Antibody variants against a Bacteroidales ABM domain-containing protein

The antibody Fv described here covers a mixed surface on an ABM domain-containing protein from Bacteroidales: a broad helical face, the edge of several strands, and a neighbouring loop. None of these binders has been made or assayed, so every structure and every effect on binding is a prediction.

Target sequence: MIVITRNMKVAKDFTNRVIEDLSHPSAVSKAEGFIRRDVLINRDAEDFDIIKMIIYWENKESLTKWHGSKEHQQGHIERHKQQKESGKEPINRKALNLTIEEYEVVYSLLAE

Starting Fv: VH: EVQLVQSGAEVKKPGESLKISCKGSGYTFAYFYIGWVRQMPGKGLEWMGLIFAYDSTTWYSPSFQGQVTISADKSITTAYLQWSSLKASDTAMYYCARLNVILENNFDSWGQGTLVTVSS VL: DIVMTQTPLSSPVTLGQPASISCRSSQSLQVGIWSSGLSWLQQRPGQPPRLLIYEASIRASGVPDRFSGSGAGTDFTLKISRVEAEDVGVYYCMQTLTYPLTFGGGTKVEIK

Structure prediction before any mutation:
């Protein structure tokens, strides 16, 4: 099992736009080997929020197959249409500090 | 250390076949796409296609569809680019590169290149 | 196909001075409000290409901090804050949004 994290430092006046953009249904939910996607927020700082998207996959092969699929490309086209129809400017110019990390899950303790 | 080692330079005549290779090491070969990129003499880069070594799923650029065959043998961690009938216009440098989908479809490691010269 | 247009074709620069390279796409590379499918490659003389920047602004591993990327939508910039002799080469932008993956025509950085 692998975990991909997408980490963002977001100015507080854009936090809700970022959460809304990340909190959507996706065809990835039907992909073989996809487990779960969470969007997390930490609001402790005064001038920014920290947003993490955490994505769980059974294995690297399933993740790689999804990214190269027609379904993934169609999702990009649909996301592009939604952003354009919203009329809102992209916020990548406004102090969005994106980092991406990969982890192997070495132990899980589940609720009984 | 991630390495992609390509087969040596080739000098061919029009109409001949050719299969060049790209051997990966230092990583799990089946976890990544291998892409092929053409660079004609004095020109820029052209994406030819991709292969996912795990299941041999392939993608071709429309410009190269039907012109070349991309294949892989994951048991020897090797990808291939082949022509059934070379043309003089196939004279170019050919690179293989590892596509890392976690880096949003980026070529994070490159082979040294294979120079193919096709002349009568 | 997404057409990528780079300017300038050649950028002669004095050692220690900045360089700036522009890339424009024929359609938006934006995915949602925070992701851009734009990368920068460096090709030193006689060498294969090397990944410098991905997601418009994230430096690849081992890339010096004098390289920075910016931009969104259709307009992107690569900056070298202080050009060193080892920075001589051709720089390519590449879109990673959709297949076929496409490159800009390249910008040659050279010492004058």
């Amino acid at each position: 099992m692998i975990v991909i994290t997408r980490n963002m430092k977001v100015a507080k006046d854009f936090t809700n736009r970022v959460i809304e953009d990340l909190s959507h249904p996706s065809a990835v939910s039907k992909a073989e080997g996809f487990i779960r996607r969470d969007v997390l927020i930490n609001r402790d700082a005064e001038d920014f929020d920290i947003i993490k998207m955490i994505i769980y996959w059974e294995n690297k092969e399933s993740l790689t197959k999804w990214h190269g699929s027609k379904e993934h490309q169609q999702g990009h086209i649909e996301r592009h249409k939604q952003q354009k129809e919203s009329g809102k400017e992209p916020i990548n110019r406004k102090a969005l500090n994106l980092t991406i990390e990969e982890y192997e899950v070495v132990y899980s303790l589940l609720a009984e | 250390e991630v390495q992609l080692v390509q087969s040596g330079a080739e000098v061919k005549k029009p109409g001949e076949s050719l299969k060049i290779s790209c051997k990966g090491s230092g990583y799990t070969f089946a976890y990544f796409y291998i892409g092929w990129v053409r660079q004609m003499p004095g020109k820029g880069l052209e994406w030819m296609g991709l292969i996912f070594a795990y299941d041999s799923t392939t993608w071709y650029s429309p410009s190269f569809q039907g012109q070349v065959t991309i294949s892989a043998d994951k048991s020897i961690t090797t990808a291939y680019l082949q022509w059934s009938s070379l043309k003089a216009s196939d004279t170019a440098m050919y690179y293989c590169a590892r596509l890392n989908v976690i880096l949003e479809n980026n070529f994070d490691s490159w082979g040294q290149g294979t120079l193919v010269t096709v002349s009568s | 196909d997404i057409v990528m247009t780079q300017t300038p074709l050649s950028s002669p620069v004095t050692l220690g001075q900045p360089a700036s390279i522009s890339c424009r796409s024929s359609q938006s590379l934006q995915v949602g409000i925070w992701s851009s499918g734009l990368s920068w490659l460096q090709q030193r003389p006689g060498q294969p290409p090397r990944l410098l920047i991905y997601e418009a602004s994230i430096r690849a591993s081992g890339v010096p901090d004098r390289f920075s990327g910016s931009g969104a939508g259709t307009d992107f910039t690569l900056k070298i804050s202080r050009v060193e002799a080892e920075d001589v080469g051709v720089y390519y932008c590449m879109q990673t949004l959709t297949y076929p993956l496409t490159f800009g025509g390249g910008t040659k950085v050279e010492i004058k």

Residues are numbered sequentially along each chain, not by an antibody scheme. At the start, the heavy chain lies mainly along target K60 to K70, while the light chain reaches the helical residues around target D21 and H76 and the loop around target I91. Each design is compared with the parent sequence, meaning the best one so far. Fine contacts can vary between models, even at unedited positions.

Following light-chain L97W + T98I, the complex shows improved predicted binding. Both positions are in CDR-L3. Light-chain L97 rests against target H76 and hydrogen bonds to it through the backbone. The tryptophan also packs and hydrogen bonds there, extends to target H80, and makes a backbone hydrogen bond to target Q73. Next door, a threonine that only grazes target Q73 becomes an isoleucine lying against target I77. Larger nonpolar side chains plausibly cover this helix better, though neither edit can take the credit alone. Both enter the parent sequence.

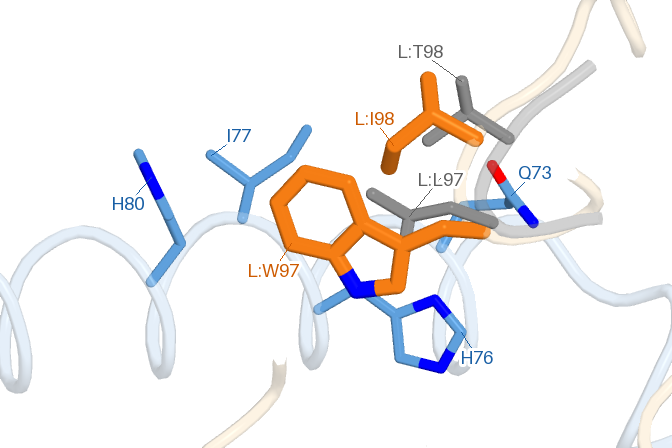
Light-chain L97W + T98I, with old side chains in gray, new ones in orange, and target Q73, H76, I77 and H80 in blue. These views use one predicted model apiece and draw its polar contacts as dashes; the text counts only contacts that most of the models share.

With the parent sequence as the baseline, light-chain I58N leaves predicted affinity about level. The CDR-L2 isoleucine touches target L98, whereas the asparagine finds no lasting partner. The salt bridge from light-chain E55 to target R6 also disappears, along with some packing elsewhere. These contacts seem dispensable in this setting, and the edit is not kept.

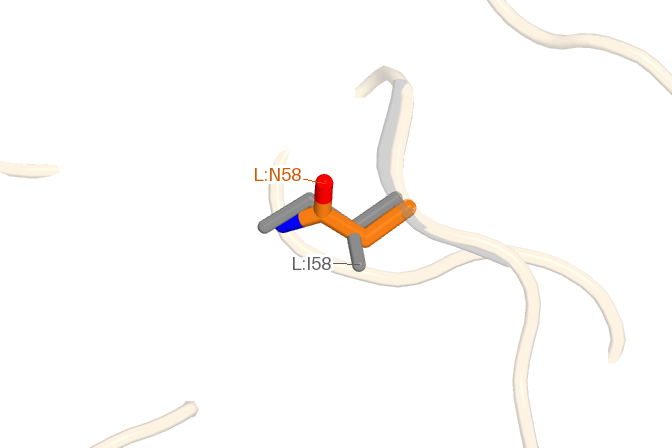
Light-chain I58N, with the old binder laid onto the new pose and no target residue near enough to draw.

The heavy-chain F32V + light-chain S28R variant is expected to bind far worse. Beforehand, the CDR-H1 phenylalanine only brushes target K60, and the CDR-L1 serine sits against target H80. The variant cannot be placed reliably on the target, so there are no new contacts to read. The phenylalanine may support its own loop, or arginine may be too bulky for the serine's place. Neither edit is retained.

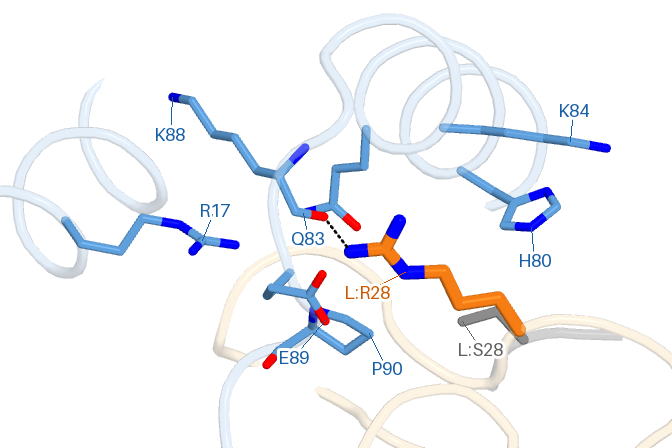
Light-chain S28R, shown with target residues including H80, Q83 and P90.

Following light-chain S57A, modelled binding improves. This CDR-L2 position lies against target K94 with or without its hydroxyl. Elsewhere, light-chain W97 gains contact with target I77, and light-chain W34 loses a backbone hydrogen bond to target R93. The contacts do not clearly explain the gain, but the alanine joins the parent sequence.

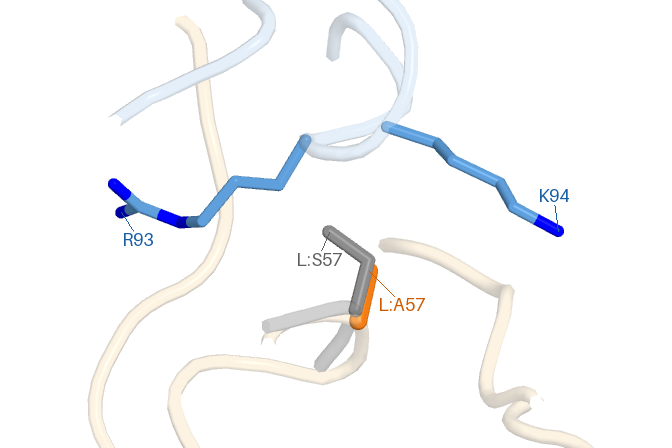
Light-chain S57A beside target R93 and K94.

Relative to the parent sequence, heavy-chain Y31R + light-chain I58V lowers predicted affinity. In CDR-H1, arginine preserves the tyrosine's packing against target K60 and E61 and its backbone hydrogen bond to target T64, and adds a salt bridge to target E61. The shorter valine loses target L98. Because asparagine loses that contact at no evident cost, suspicion leans toward the arginine: an exposed salt bridge may not repay the loss of an aromatic ring. Both edits are dropped.

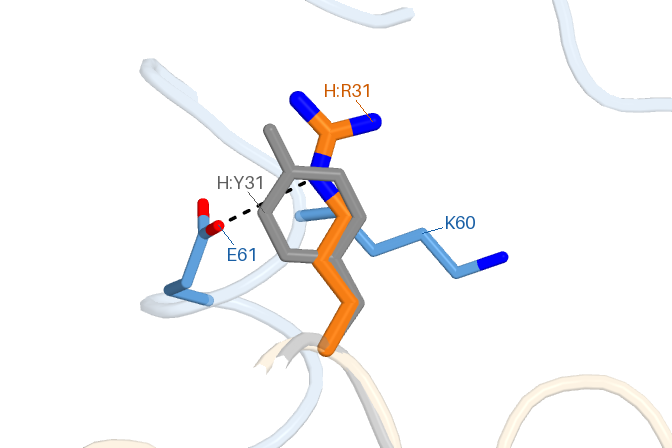
Heavy-chain Y31R beside target K60 and E61.

The heavy-chain I102M + light-chain W97R variant is predicted to bind far worse. The CDR-H3 isoleucine nestles among target I4, K60, L63 and E102, of which methionine keeps only I4. Arginine still reaches target H76 and H80 but gives up I77. The whole pose shifts, and light-chain I33 loses its backbone hydrogen bond to target D21. Flexible side chains may seat the Fv less well than the stiffer ones they replace, though the two effects cannot be separated. The parent sequence stands.

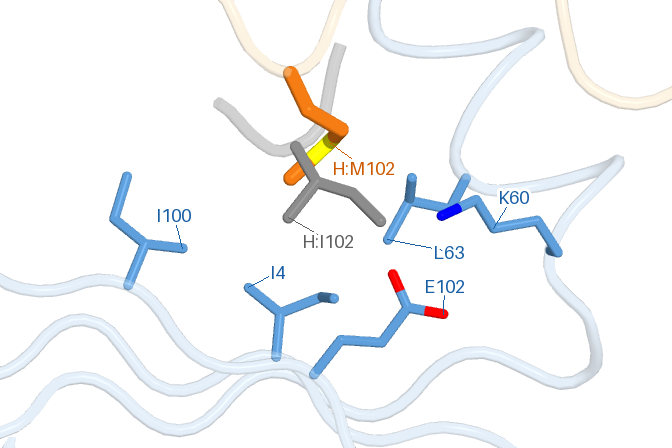
Heavy-chain I102M with target I4, K60, L63, I100 and E102.

Following heavy-chain W59E + light-chain Y99P, computed binding is impaired. The CDR-H2 tryptophan lies over target S69 and K70 and hydrogen bonds to the backbone of target G68, while glutamate holds none of these, despite the nearby lysine. In CDR-L3, proline still touches target Q73 but loses the backbone hydrogen bond to it, consistent with proline having no amide hydrogen. Either loss could matter, and neither edit is kept.

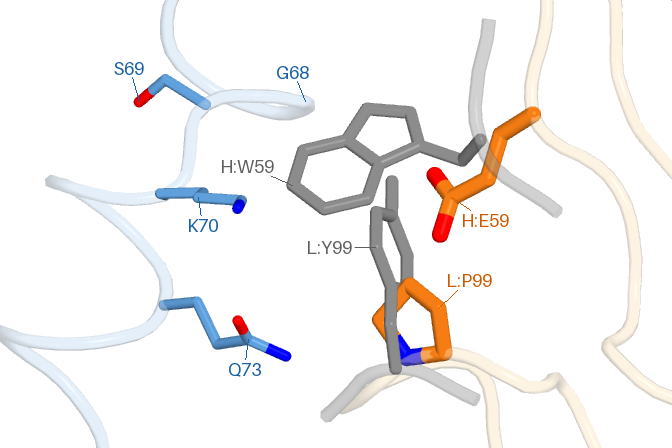
Heavy-chain W59E + light-chain Y99P with target G68, S69, K70 and Q73.

Against the parent sequence, light-chain Q30H + E55T reduces expected affinity. The CDR-L1 glutamine fits against target Q83 and P90, whereas histidine only skims target P90 and I91. In CDR-L2, threonine stays beside target R93 but cannot replace the glutamate's salt bridge. Light-chain I33 also loses packing against target V18 and D21. Lost charge pairing and a looser CDR-L1 are both plausible causes, and the pair is set aside.

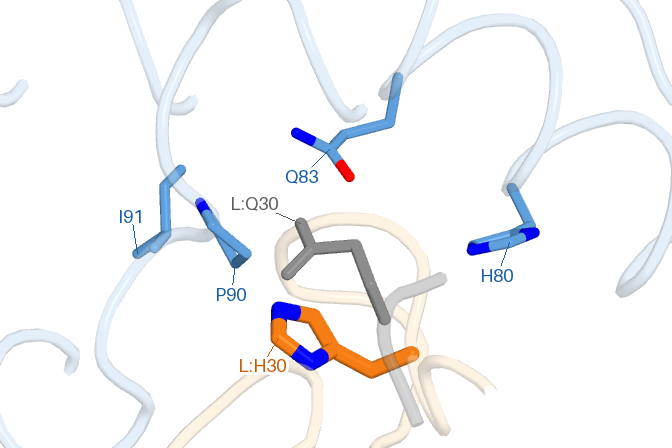
Light-chain Q30H with target H80, Q83, P90 and I91.

The heavy-chain Y54F + light-chain G37L variant is predicted to bind better. The CDR-H2 ring rests on target E61 whether or not it carries a hydroxyl. In CDR-L1, leucine reaches target H76 from a position where glycine has no steady contact. Heavy-chain N105 gains a hydrogen bond to the backbone of target H67, while heavy-chain I102 sheds some packing. Extra cover on target H76 is an appealing explanation, but the edits are only seen together. Both pass into the parent sequence.

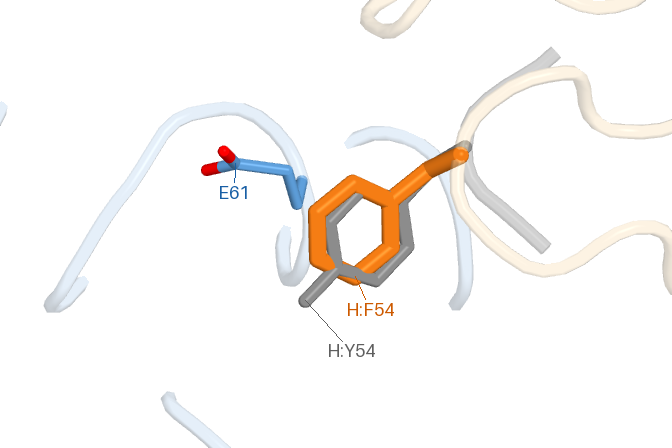
Heavy-chain Y54F beside target E61.

Following heavy-chain Y31I + light-chain W97G, predicted binding is severely impaired. In the parent sequence, the tyrosine covers target K60 and E61, and the tryptophan spans target H76, I77 and H80. No trustworthy pose emerges for the variant. Removing an aromatic ring from each chain probably strips away too much packing surface, and both edits are discarded.

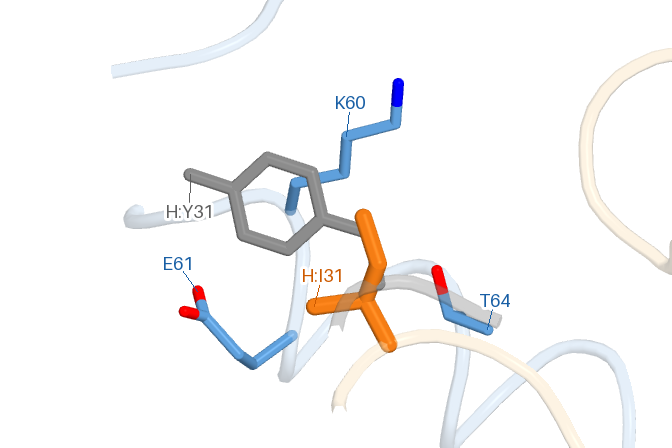
Heavy-chain Y31I with target K60, E61 and T64.

With the parent sequence as the baseline, light-chain Y99N sharply lowers predicted affinity. The tyrosine packs against target G68 and Q73 and hydrogen bonds with both, while the asparagine variant has no dependable placement. Here a single edit is responsible. A small polar side chain presumably cannot bridge those residues as the long ring does, so the tyrosine stays.

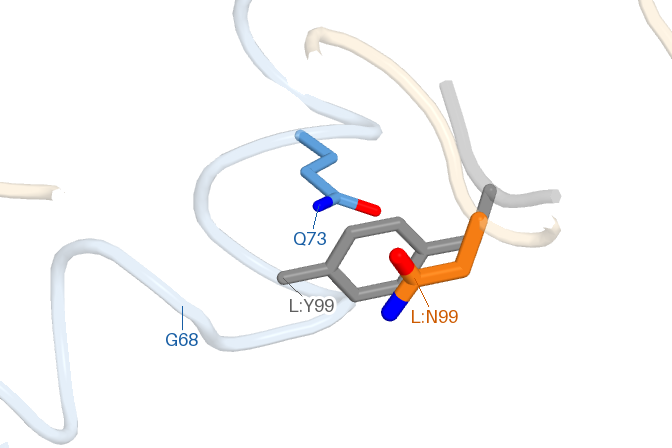
Light-chain Y99N beside target G68 and Q73.

The light-chain S35L + I58N variant is expected to bind better. In CDR-L1, a serine with no stable contact becomes a leucine that just reaches target R93. Light-chain position 58 trades contact with target R93 for target L98. Meanwhile, light-chain I33 gains packing along target K88, E89 and P90, and light-chain W34 loses some against target D21 and L22. Since I58N alone is neutral in an earlier parent sequence, the gain may come from the leucine, the combination or the changed background. Both edits are carried forward.

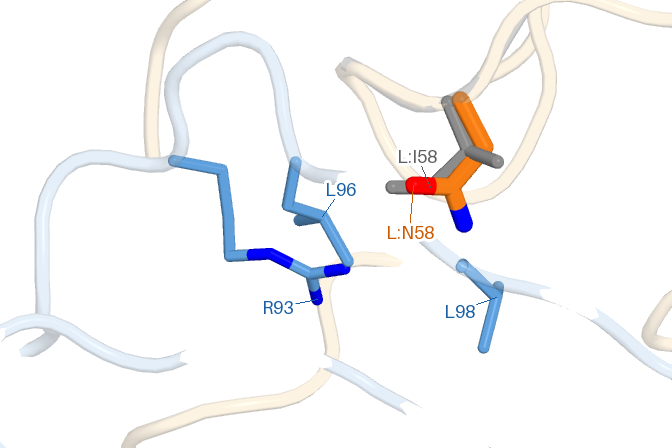
Light-chain I58N with target R93, L96 and L98, the old binder laid onto the new pose.

Following heavy-chain V101T + light-chain L35D, modelled binding is far weaker. The CDR-H3 valine packs against target T64 and H67, but the similarly sized threonine makes only a backbone hydrogen bond to H67. Its loop neighbours let go too: heavy-chain I102 of target I4, heavy-chain E104 of target R6, and heavy-chain N105 of target H67. Aspartate, like leucine, merely grazes target R93. Added polarity may unsettle either loop, and new contacts elsewhere do not compensate. Neither edit is adopted.

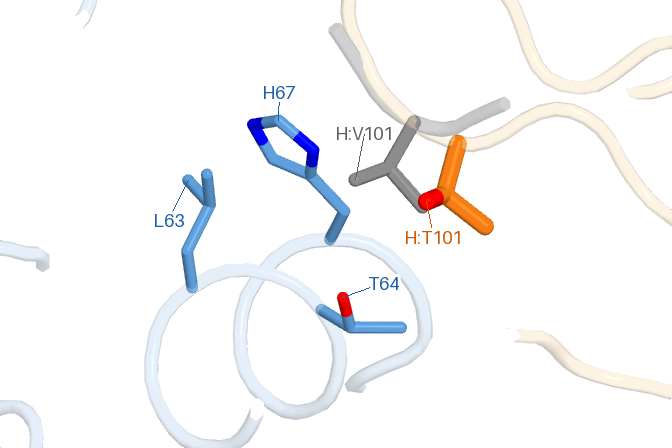
Heavy-chain V101T with target L63, T64 and H67.

Compared with the parent sequence, heavy-chain F52N + light-chain A56N keeps predicted affinity near baseline. The CDR-H2 phenylalanine covers target E61, T64 and K65, while asparagine only brushes the latter two. In CDR-L2, packing against target R93 gives way to a hydrogen bond with its backbone. That bond and new contacts with target T64, P90 and K94 may offset the missing ring. The parent sequence is unchanged.

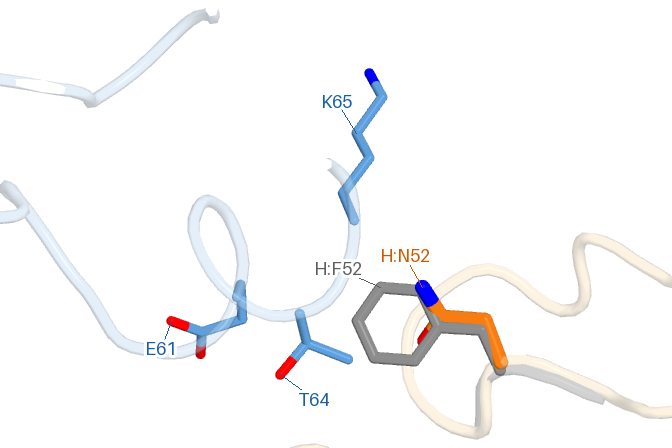
Heavy-chain F52N with target E61, T64 and K65.

The best design overall carries heavy-chain Y54F with light-chain S35L + G37L + S57A + I58N + L97W + T98I. It is predicted to bind far better than the start, and its interface is modelled with confidence.

Final Fv: VH: EVQLVQSGAEVKKPGESLKISCKGSGYTFAYFYIGWVRQMPGKGLEWMGLIFAFDSTTWYSPSFQGQVTISADKSITTAYLQWSSLKASDTAMYYCARLNVILENNFDSWGQGTLVTVSS VL: DIVMTQTPLSSPVTLGQPASISCRSSQSLQVGIWLSLLSWLQQRPGQPPRLLIYEAANRASGVPDRFSGSGAGTDFTLKISRVEAEDVGVYYCMQTWIYPLTFGGGTKVEIK

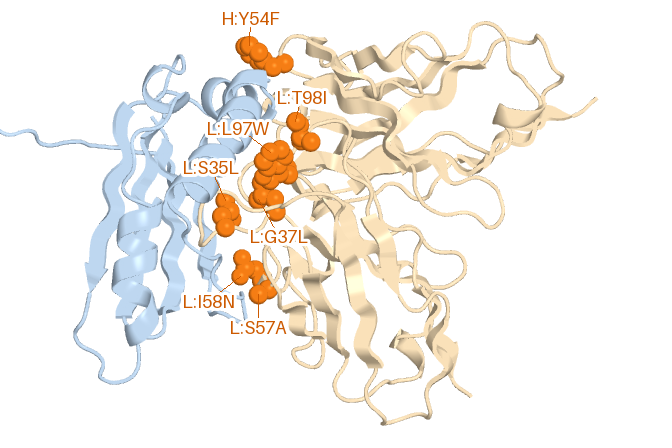
The final complex, with the target in pale blue, the binder in pale orange, and side chains that differ from the start as orange spheres.

For this target, the predictions favor aromatic and nonpolar cover along the helical face. On the light chain, that means W97 across target H76, I77 and H80, L37 beside target H76, and, most directly supported, Y99 between target G68 and Q73. On the heavy chain, they favor keeping rings at positions 31 and 59 and branched nonpolar side chains at 101 and 102, although that evidence comes from paired edits. Light-chain I33 and W34 make broad contact around target D21 and I91, but are never varied. Acidic heavy-chain E104 and light-chain E55 pair with target R6, the latter also with target R93.

Light-chain position 57 does better in the models with alanine than serine, while light-chain 56 and 58 and heavy-chain 52 appear more tolerant. The predictions generally disfavor trading the main packing residues for charged, small polar or flexible ones, even when the trade offers a new salt bridge or hydrogen bond.